The target was a DUF3299 domain-containing protein from Motiliproteus: MKVSSGLAKCLITAGVLLSTLLPSLSYAVDEVRALDWNDLMPAGFSDEALFADYDVSSFDDGDPEGQRRYEEFQEILQSAPVIESLDGQLISLPGFALPLEGDYEATSLFLLVPYFGACIHVPPPPSNQIVLVRADPGVKIETLFAPVKVSGRIRIESTDTGIAHAGYTMDLTNIETIEDF

The starting design was a 92-residue helical minibinder: SEEIRRRLRELYRKTSELMEDPELLAEMKSNPEFRREYRREYMRRHRIINSVMRRYFFGREGVDEEEVEEAFRELSKLYRFFKRRLREIRRR

Predicted complex (target, then binder):
């Protein structure tokens, strides 16, 4: 009586524990969240409204007051609000890669930006629209503004790279280039 | 369609060639007046070019032929502006 009851309890308990553990382990793996650039700025932030308040085309590099207004505009862009809940999440984000270190065979550091010409042909985007991507090992990026989809753990980290301020960083886990040419 | 994809690859290539043009980059670096004028022209024209490129590389929806041709027209205007301004600067 005792032995039969003890064996039945052990078998039932072991089976239930194994069943509940397997589904839990499956759900513990973080999935990559596919994001777009709008997901990196808070509701109510709009770079379009910001540019409408500052008429960038009227800034005069040779006028001291024009230079002061340009610098104020740049400070606002460099401190653009970030999405705090993104910190540490595994995401994917499509964009254009701007290498910061010059070896195209093994690029270890690049900016991801939302459009062609950012930082070079126009002022930098707001800092919440720039991701500084660290690649270890380095990756092949053949051209300026190469179209890519990056995946990795995004962090809230403000970085001055000299040509732009990034409000986010990423440790790269995967990169997909557009190869259908 | 295959025709639209070929046109889009050409748009990408020509846009990249403009953006990496050594004379353009040198003048932007050394000449604040030219830099301001070029940036103003780029801001005016880049939206359709970038919209088309982003949809081609990253979007699920196609790009129609008229949008591709509009992007080519805007790129051509930007290129002609840049070349004309460089000629004018060099005459001085």
């Amino acid at each position: 009586m005792k032995v039969s009851s003890g064996l039945a309890k052990c078998l039932i308990t072991a089976g239930v524990l194994l069943s509940t553990l397997l589904p839990s382990l499956s759900y513990a793996v973080d999935e990559v969240r596919a994001l777009d650039w709008n997901d990196l700025m808070p509701a109510g932030f709009s770079d379009e409204a910001l540019f409408a308040d500052y008429d960038v085309s009227s800034f005069d590099d040779g006028d001291p007051e024009g230079q002061r207004r340009y610098e104020e505009f740049q400070e606002i862009l460099q401190s653009a609000p970030v999405i705090e809940s993104l910190d540490g999440q595994l995401i994917s984000l499509p964009g254009f890669a701007l290498p910061l270190e010059g070896d195209y065979e093994a690029t270890s550091l690049f900016l991801l930006v939302p459009y062609f010409g950012a930082c070079i042909h126009v002022p930098p985007p707001p800092s919440n629209q720039i991701v500084l991507v660290r690649a270890d090992p380095g990756v092949k990026i053949e051209t300026l503004f190469a179209p890519v989809k990056v995946s990795g753990r995004i962090r809230i980290e403000s970085t001055d790279t000299g040509i732009a301020h990034a409000g986010y960083t990423m440790d790269l886990t995967n990169i997909e280039t557009i190869e259908d040419f | 369609s295959e025709e639209i994809r070929r046109r889009l690859r050409e748009l990408y290539r020509k846009t990249s060639e403009l953006m990496e043009d050594p004379e353009l980059l040198a003048e932007m670096k050394s000449n604040p007046e030219f830099r301001r004028e070029y940036r103003r022209e780029y801001m005016r024209r880049h939206r359709i070019i970038n919209s088309v490129m982003r949809r081609y590389f990253f979007g699920r929806e196609g790009v129609d032929e008229e949008e591709v041709e509009e992007a080519f027209r805007e790129l051509s205007k930007l290129y002609r502006f840049f070349k004309r301004r460089l000629r004018e600067i060099r005459r001085r």

The site consisted mainly of a target loop running from P114 to V122, a strand surface including P94, F96 and P147, and the tail ending in F181. The binder met it chiefly through helices 1 and 3.

None of these binders was made or tested; all structures and binding effects were computed. Each trial applied two swaps to the parent sequence, meaning the best binder so far, so neither swap could be judged alone.

## Trial 1: M19F+P32I

Binder M19, in helix 1, touched target F116 and H121; P32, in helix 3, had no steady partner. The swaps compromised predicted affinity and were dropped. F19 added target G117, and I32 grazed target D61. These contacts did not explain the loss.

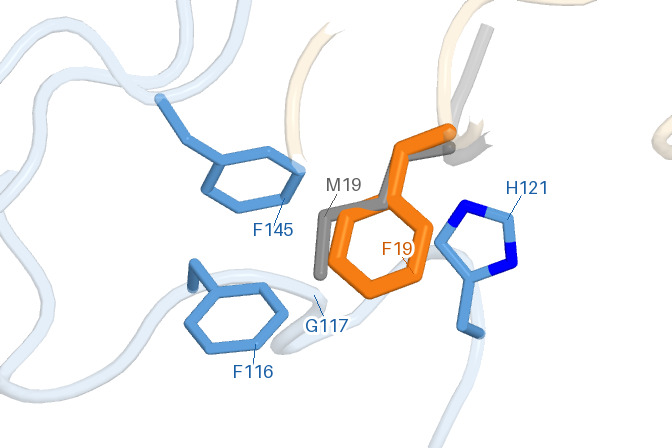
M19F, with the old side chain gray, the new one orange, and target F116, G117, H121 and F145 blue. In every panel, a dashed line is a polar contact in that particular model; only those that persist from model to model count as bonds in the text.

## Trial 2: L24I+M53L

Binder L24, in helix 2, grazed target H121, while M53, in helix 3, rested on target F116. The variant was predicted to bind far more tightly and became the parent sequence. I24 had no steady contact, L53 kept target F116, and binder M19 traded target H121 for F145. Leucine may have fitted better than flexible methionine, or I24 may have adjusted the helix packing.

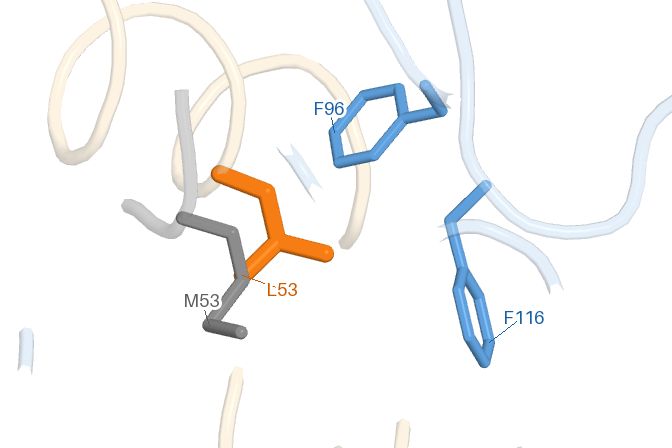
M53L beside target F96 and F116.

## Trial 3: E20W+Y38W

Binder E20, in helix 1, hydrogen-bonded to target Y104 and touched L144; Y38, in helix 3, lay against target H121 and V122. In the model, this form gripped about as tightly, so the parent stayed. W20 spread across target P99, Y104 and E142 to L144, and W38 hydrogen-bonded to the target's I120 backbone. Broader contact brought no evident benefit.

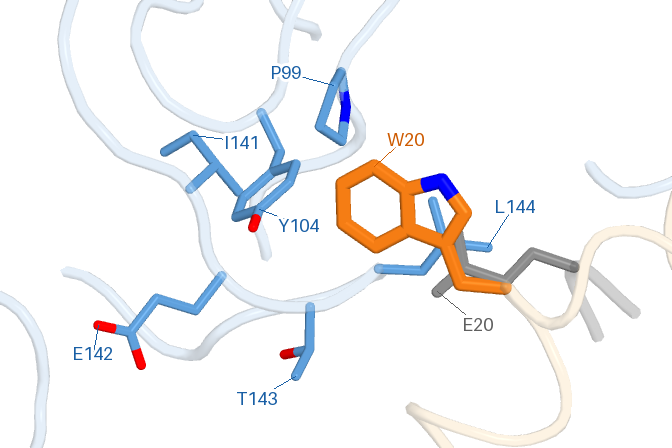
E20W beside target P99, Y104 and I141 to L144.

## Trial 4: Y42D+L53F

Binder Y42, in helix 3, hydrogen-bonded to the target's F116 backbone and touched G117 and V122; L53 met target F116. Much weaker binding was expected, and the pair was rejected. No reliable complex emerged. Aspartate probably could not match tyrosine's reach, and F53 may have crowded the interface.

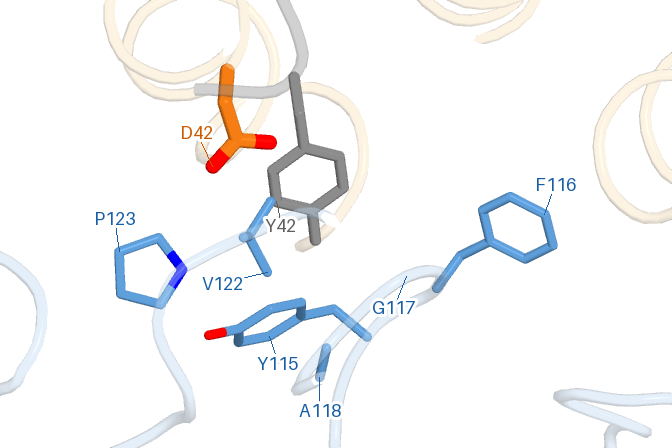
Y42D with target Y115, F116, G117 and V122.

## Trial 5: E20A+Y56R

Binder E20 contacted target Y104 and L144, and Y56, in helix 3, leaned on target F181. The prediction was essentially unchanged binding, so the parent stayed. A20 kept target L144 and R56 kept F181, suggesting that the bond to Y104 and the ring at binder position 56 were dispensable.

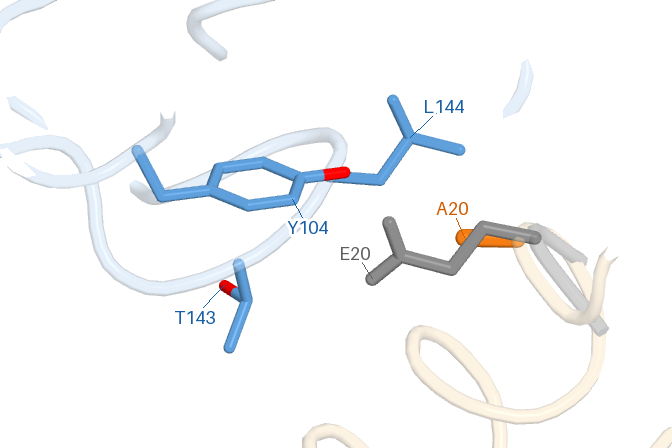
E20A beside target Y104, T143 and L144.

## Trial 6: E20R+R39Q

Binder E20 still met target Y104 and L144; R39, in helix 3, hydrogen-bonded to the target's F59 backbone and touched V122. The pair greatly impaired predicted binding and was discarded. R20 bonded to target T143, Q39 only brushed the loop, and binder Y12 lost target F96 and F145. The charge reversal may have unsettled helix 1, though Q39 could also have contributed.

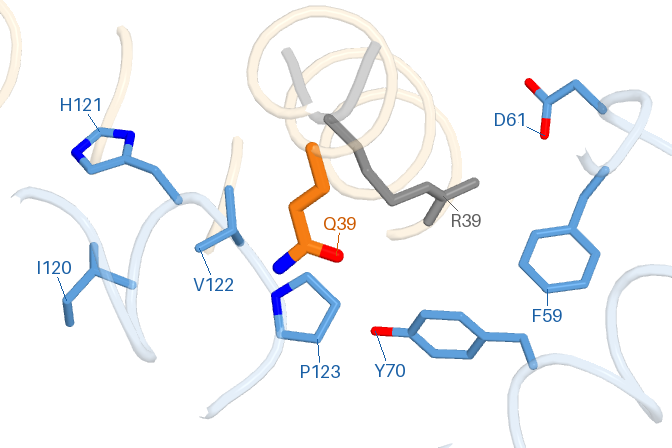
R39Q with target F59, I120, H121 and V122.

## Trial 7: H46K+F57V

In helix 3, binder H46 grazed target Y115, and F57 covered target F96, P147, I178 and F181. The swaps boosted predicted affinity and joined the parent sequence. K46 settled against target Y115, while V57 kept all its partners but I178. Binder R5 gained a hydrogen bond to the target's F181 backbone, and binder R9 a salt bridge to D180. The smaller valine perhaps let the tail approach helix 1.

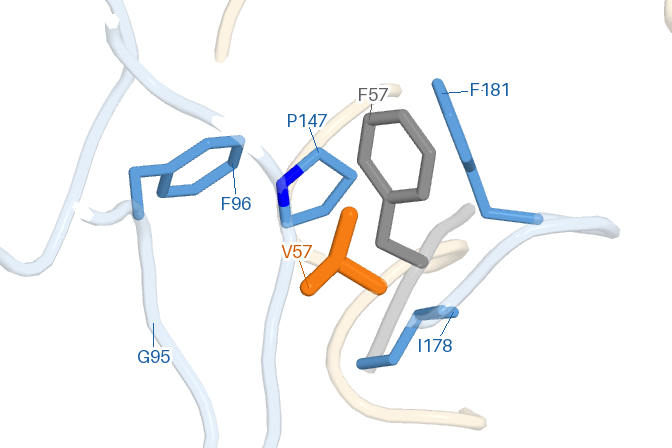
F57V beside target F96, P147, I178 and F181.

## Trial 8: I24L+V57W

Binder I24 had no steady partner, and V57 touched target F96, P147 and F181. This form was modelled to grip far less tightly and was dropped. L24 made no lasting contact. W57 regained target I178, but binder R5 and R9 lost their bonds to the tail. Bulk at 57 plausibly displaced it, although undoing L24I may also have mattered.

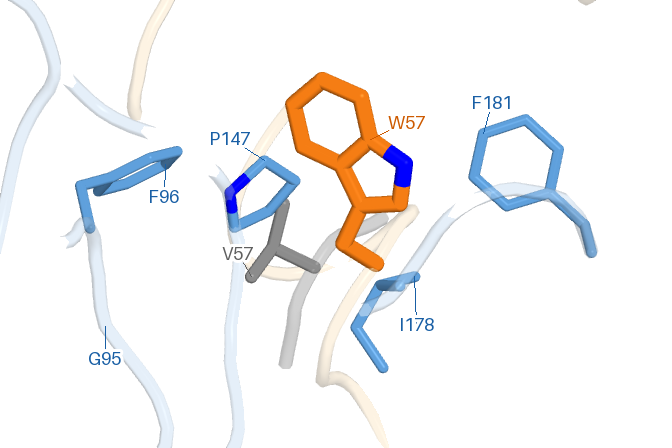
V57W beside target F96, P147, I178 and F181.

## Trial 9: R5W+L53W

Binder R5 bonded to the target's F181 backbone, and L53 touched target F116 and F181. The computed binding was far looser, so the parent stayed. W5 lay on target F181, W53 reached target P94 to F96 and P147, and the binder shifted. A tryptophan at 53 may have been too large for the original arrangement.

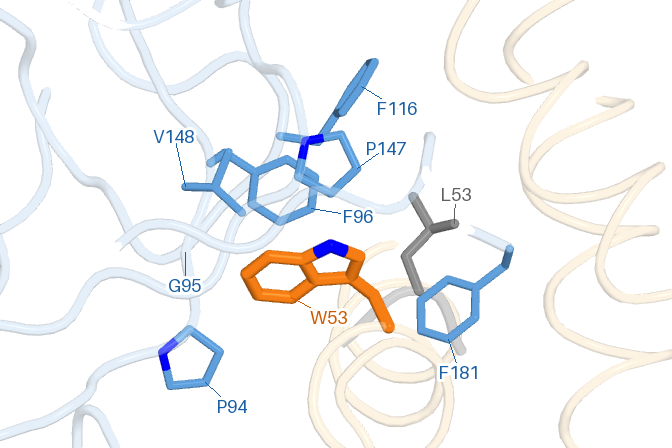
L53W with target P94, F96, F116, P147 and F181.

## Trial 10: R5L+R9V

Both helix 1 arginines bonded to the target's F181 backbone, and R9 also paired with target D180. The variant was expected to bind much more weakly and was rejected. L5 had no steady contact, V9 met target I178, and the binder moved. Short hydrocarbon side chains presumably could not hold the acidic tail.

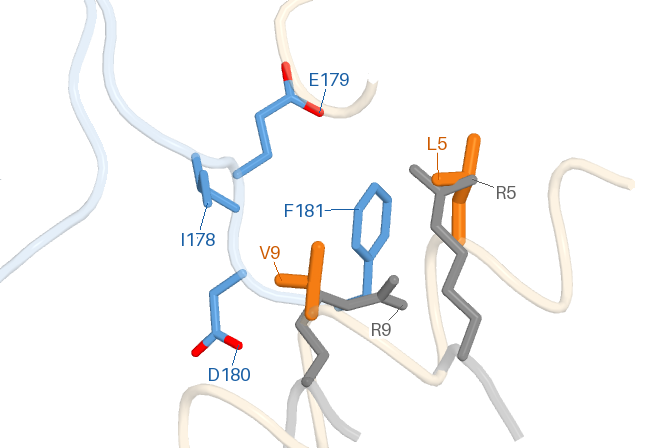
R5L+R9V beside target I178 to F181.

## Trial 11: M19W+K46R

Binder M19 touched target F116 and F145, and K46 touched target Y115. The prediction was sharply reduced binding, and neither swap was kept. W19 left target F145 and spread along the loop, R46 turned to target F51, and bonds to the tail were lost. As with M19F, a ring at 19 may have fitted poorly.

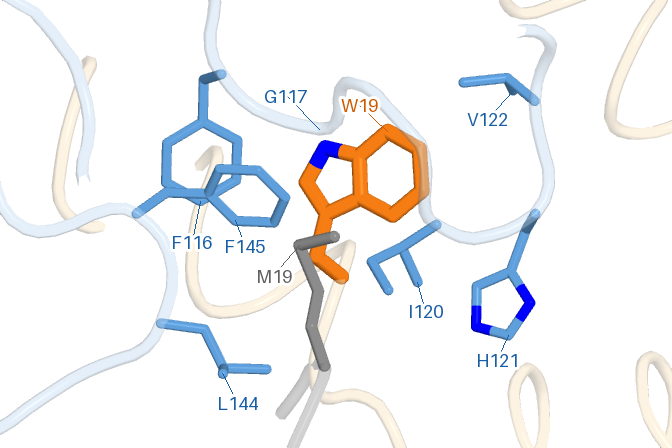
M19W with target F116, G117, I120 to V122 and F145.

## Trial 12: E20Q+R39E

Binder E20 touched target T143 and bonded to the L144 backbone; R39 formed a salt bridge with target D60 and touched V122. The pair made little difference to predicted binding, so the parent stayed. Q20 added target Y104 and a bond to the E142 backbone, while E39 kept only V122. Either the salt bridge mattered little or Q20 compensated.

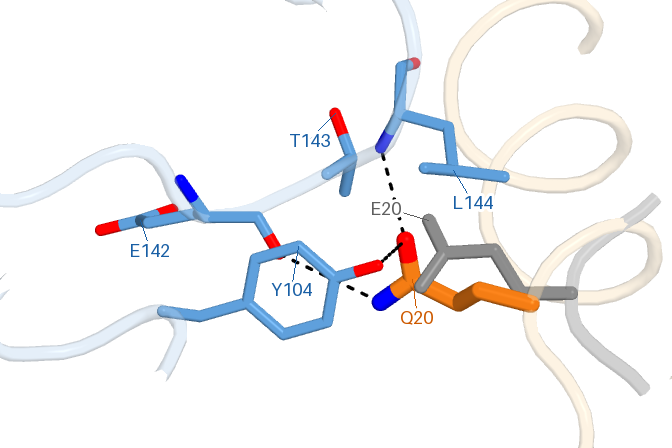
E20Q beside target Y104 and E142 to L144.

## Trial 13: Y12R+R39Q

Binder Y12, in helix 1, sat among target F96, F116 and F181 and bonded to the F145 backbone; R39 met target D60 and V122. The swaps severely compromised predicted affinity and were dropped. The binder could not be placed reliably. A charge among aromatic rings was a likely cause, though R39Q had also featured in trial 6.

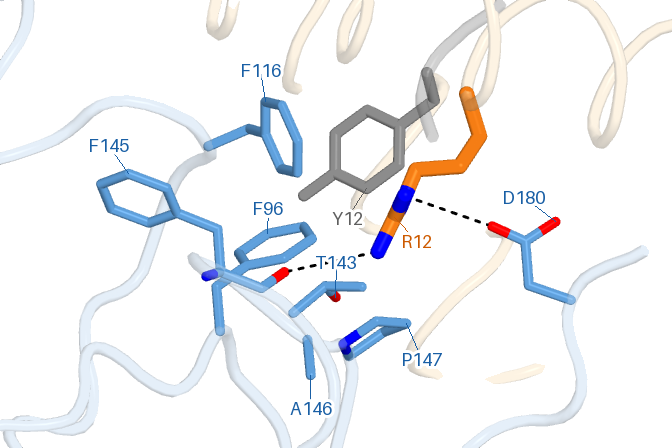
Y12R with target F96, F116, F145 and P147.

## Trial 14: I49R+L53F

In helix 3, binder I49 brushed target F116, and L53 touched target F116 and F181. Modelled binding was far looser, so the parent stayed. R49 found no steady partner, F53 merely grazed target F96, and binder N50 lost target F116. This again suggested too little room for a ring at 53.

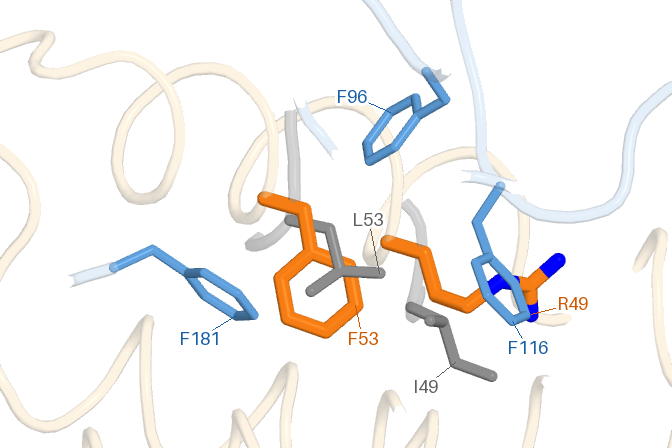
I49R+L53F with target F96, F116 and F181.

## Trial 15: R35S+F58I

Near opposite ends of helix 3, binder R35 grazed target H121 and F58 rested on target W37 and P94. The variant was expected to bind more weakly and was set aside. S35 still grazed H121 and I58 added target P114, but binder R5, R9 and R60 lost polar bonds. The branched isoleucine may have altered how the helix sat.

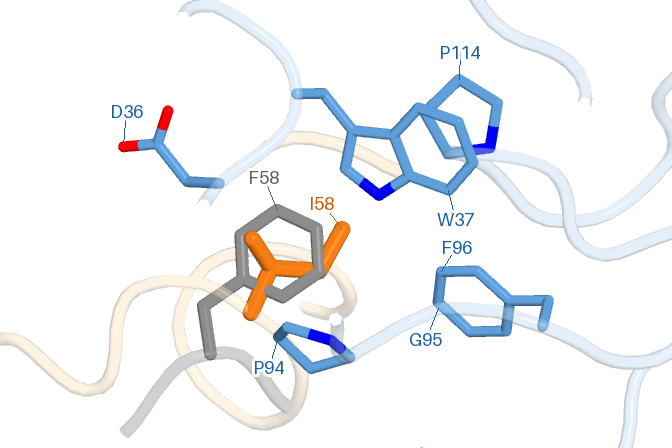
F58I beside target D36, W37, P94 and P114.

## Trial 16: R5T+N50D

Binder R5 bonded to the target's F181 backbone; N50, in helix 3, touched target Y115 and F116 and bonded to the latter's backbone. The pair greatly impaired predicted binding and was rejected. No dependable complex emerged. Aspartate lacks asparagine's hydrogen-bond donor and may have buried a charge, while T5 was probably too short to reach the tail.

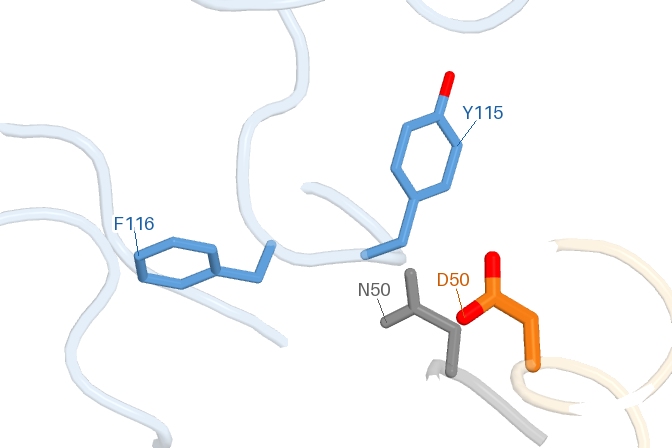
N50D with target Y115 and F116.

## The resulting design

The best design came from trial 7 and carried L24I+H46K+M53L+F57V. It had a confidently modelled interface and was predicted to bind far better than the start.

Its sequence was: SEEIRRRLRELYRKTSELMEDPEILAEMKSNPEFRREYRREYMRRKRIINSVLRRYVFGREGVDEEEVEEAFRELSKLYRFFKRRLREIRRR

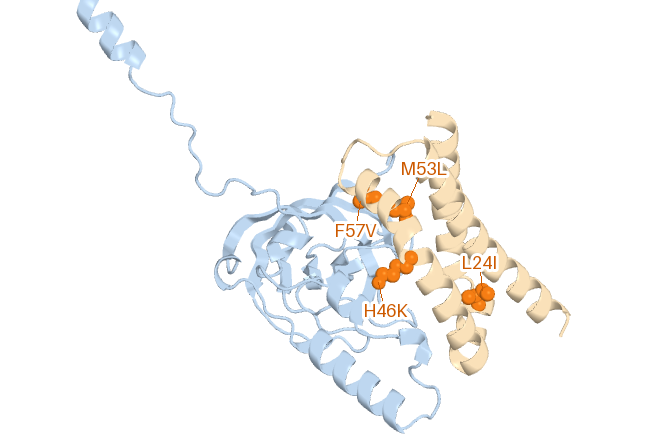
The final complex, with the target pale blue, the binder pale orange and the changed side chains as orange spheres.

Around target F116, the predictions favored binder side chains that combined packing with a hydrogen bond to the target's backbone: Y12, Y42 and N50. They also favored modest, nonaromatic hydrophobic residues at 19, 53 and 57. At the edges, the preferred binder had R5 and R9 facing the acidic tail, K46 against target Y115, and aromatic F58 against target W37 and P94.

Binder positions 20, 38, 39 and 56 tolerated some changes, though not E20R+R39Q. With the caution that every swap came paired, the predictions argued against rings at 19, 53 or 57, charges at 12, 42 or 50, and removing the arginines that held the target's tail.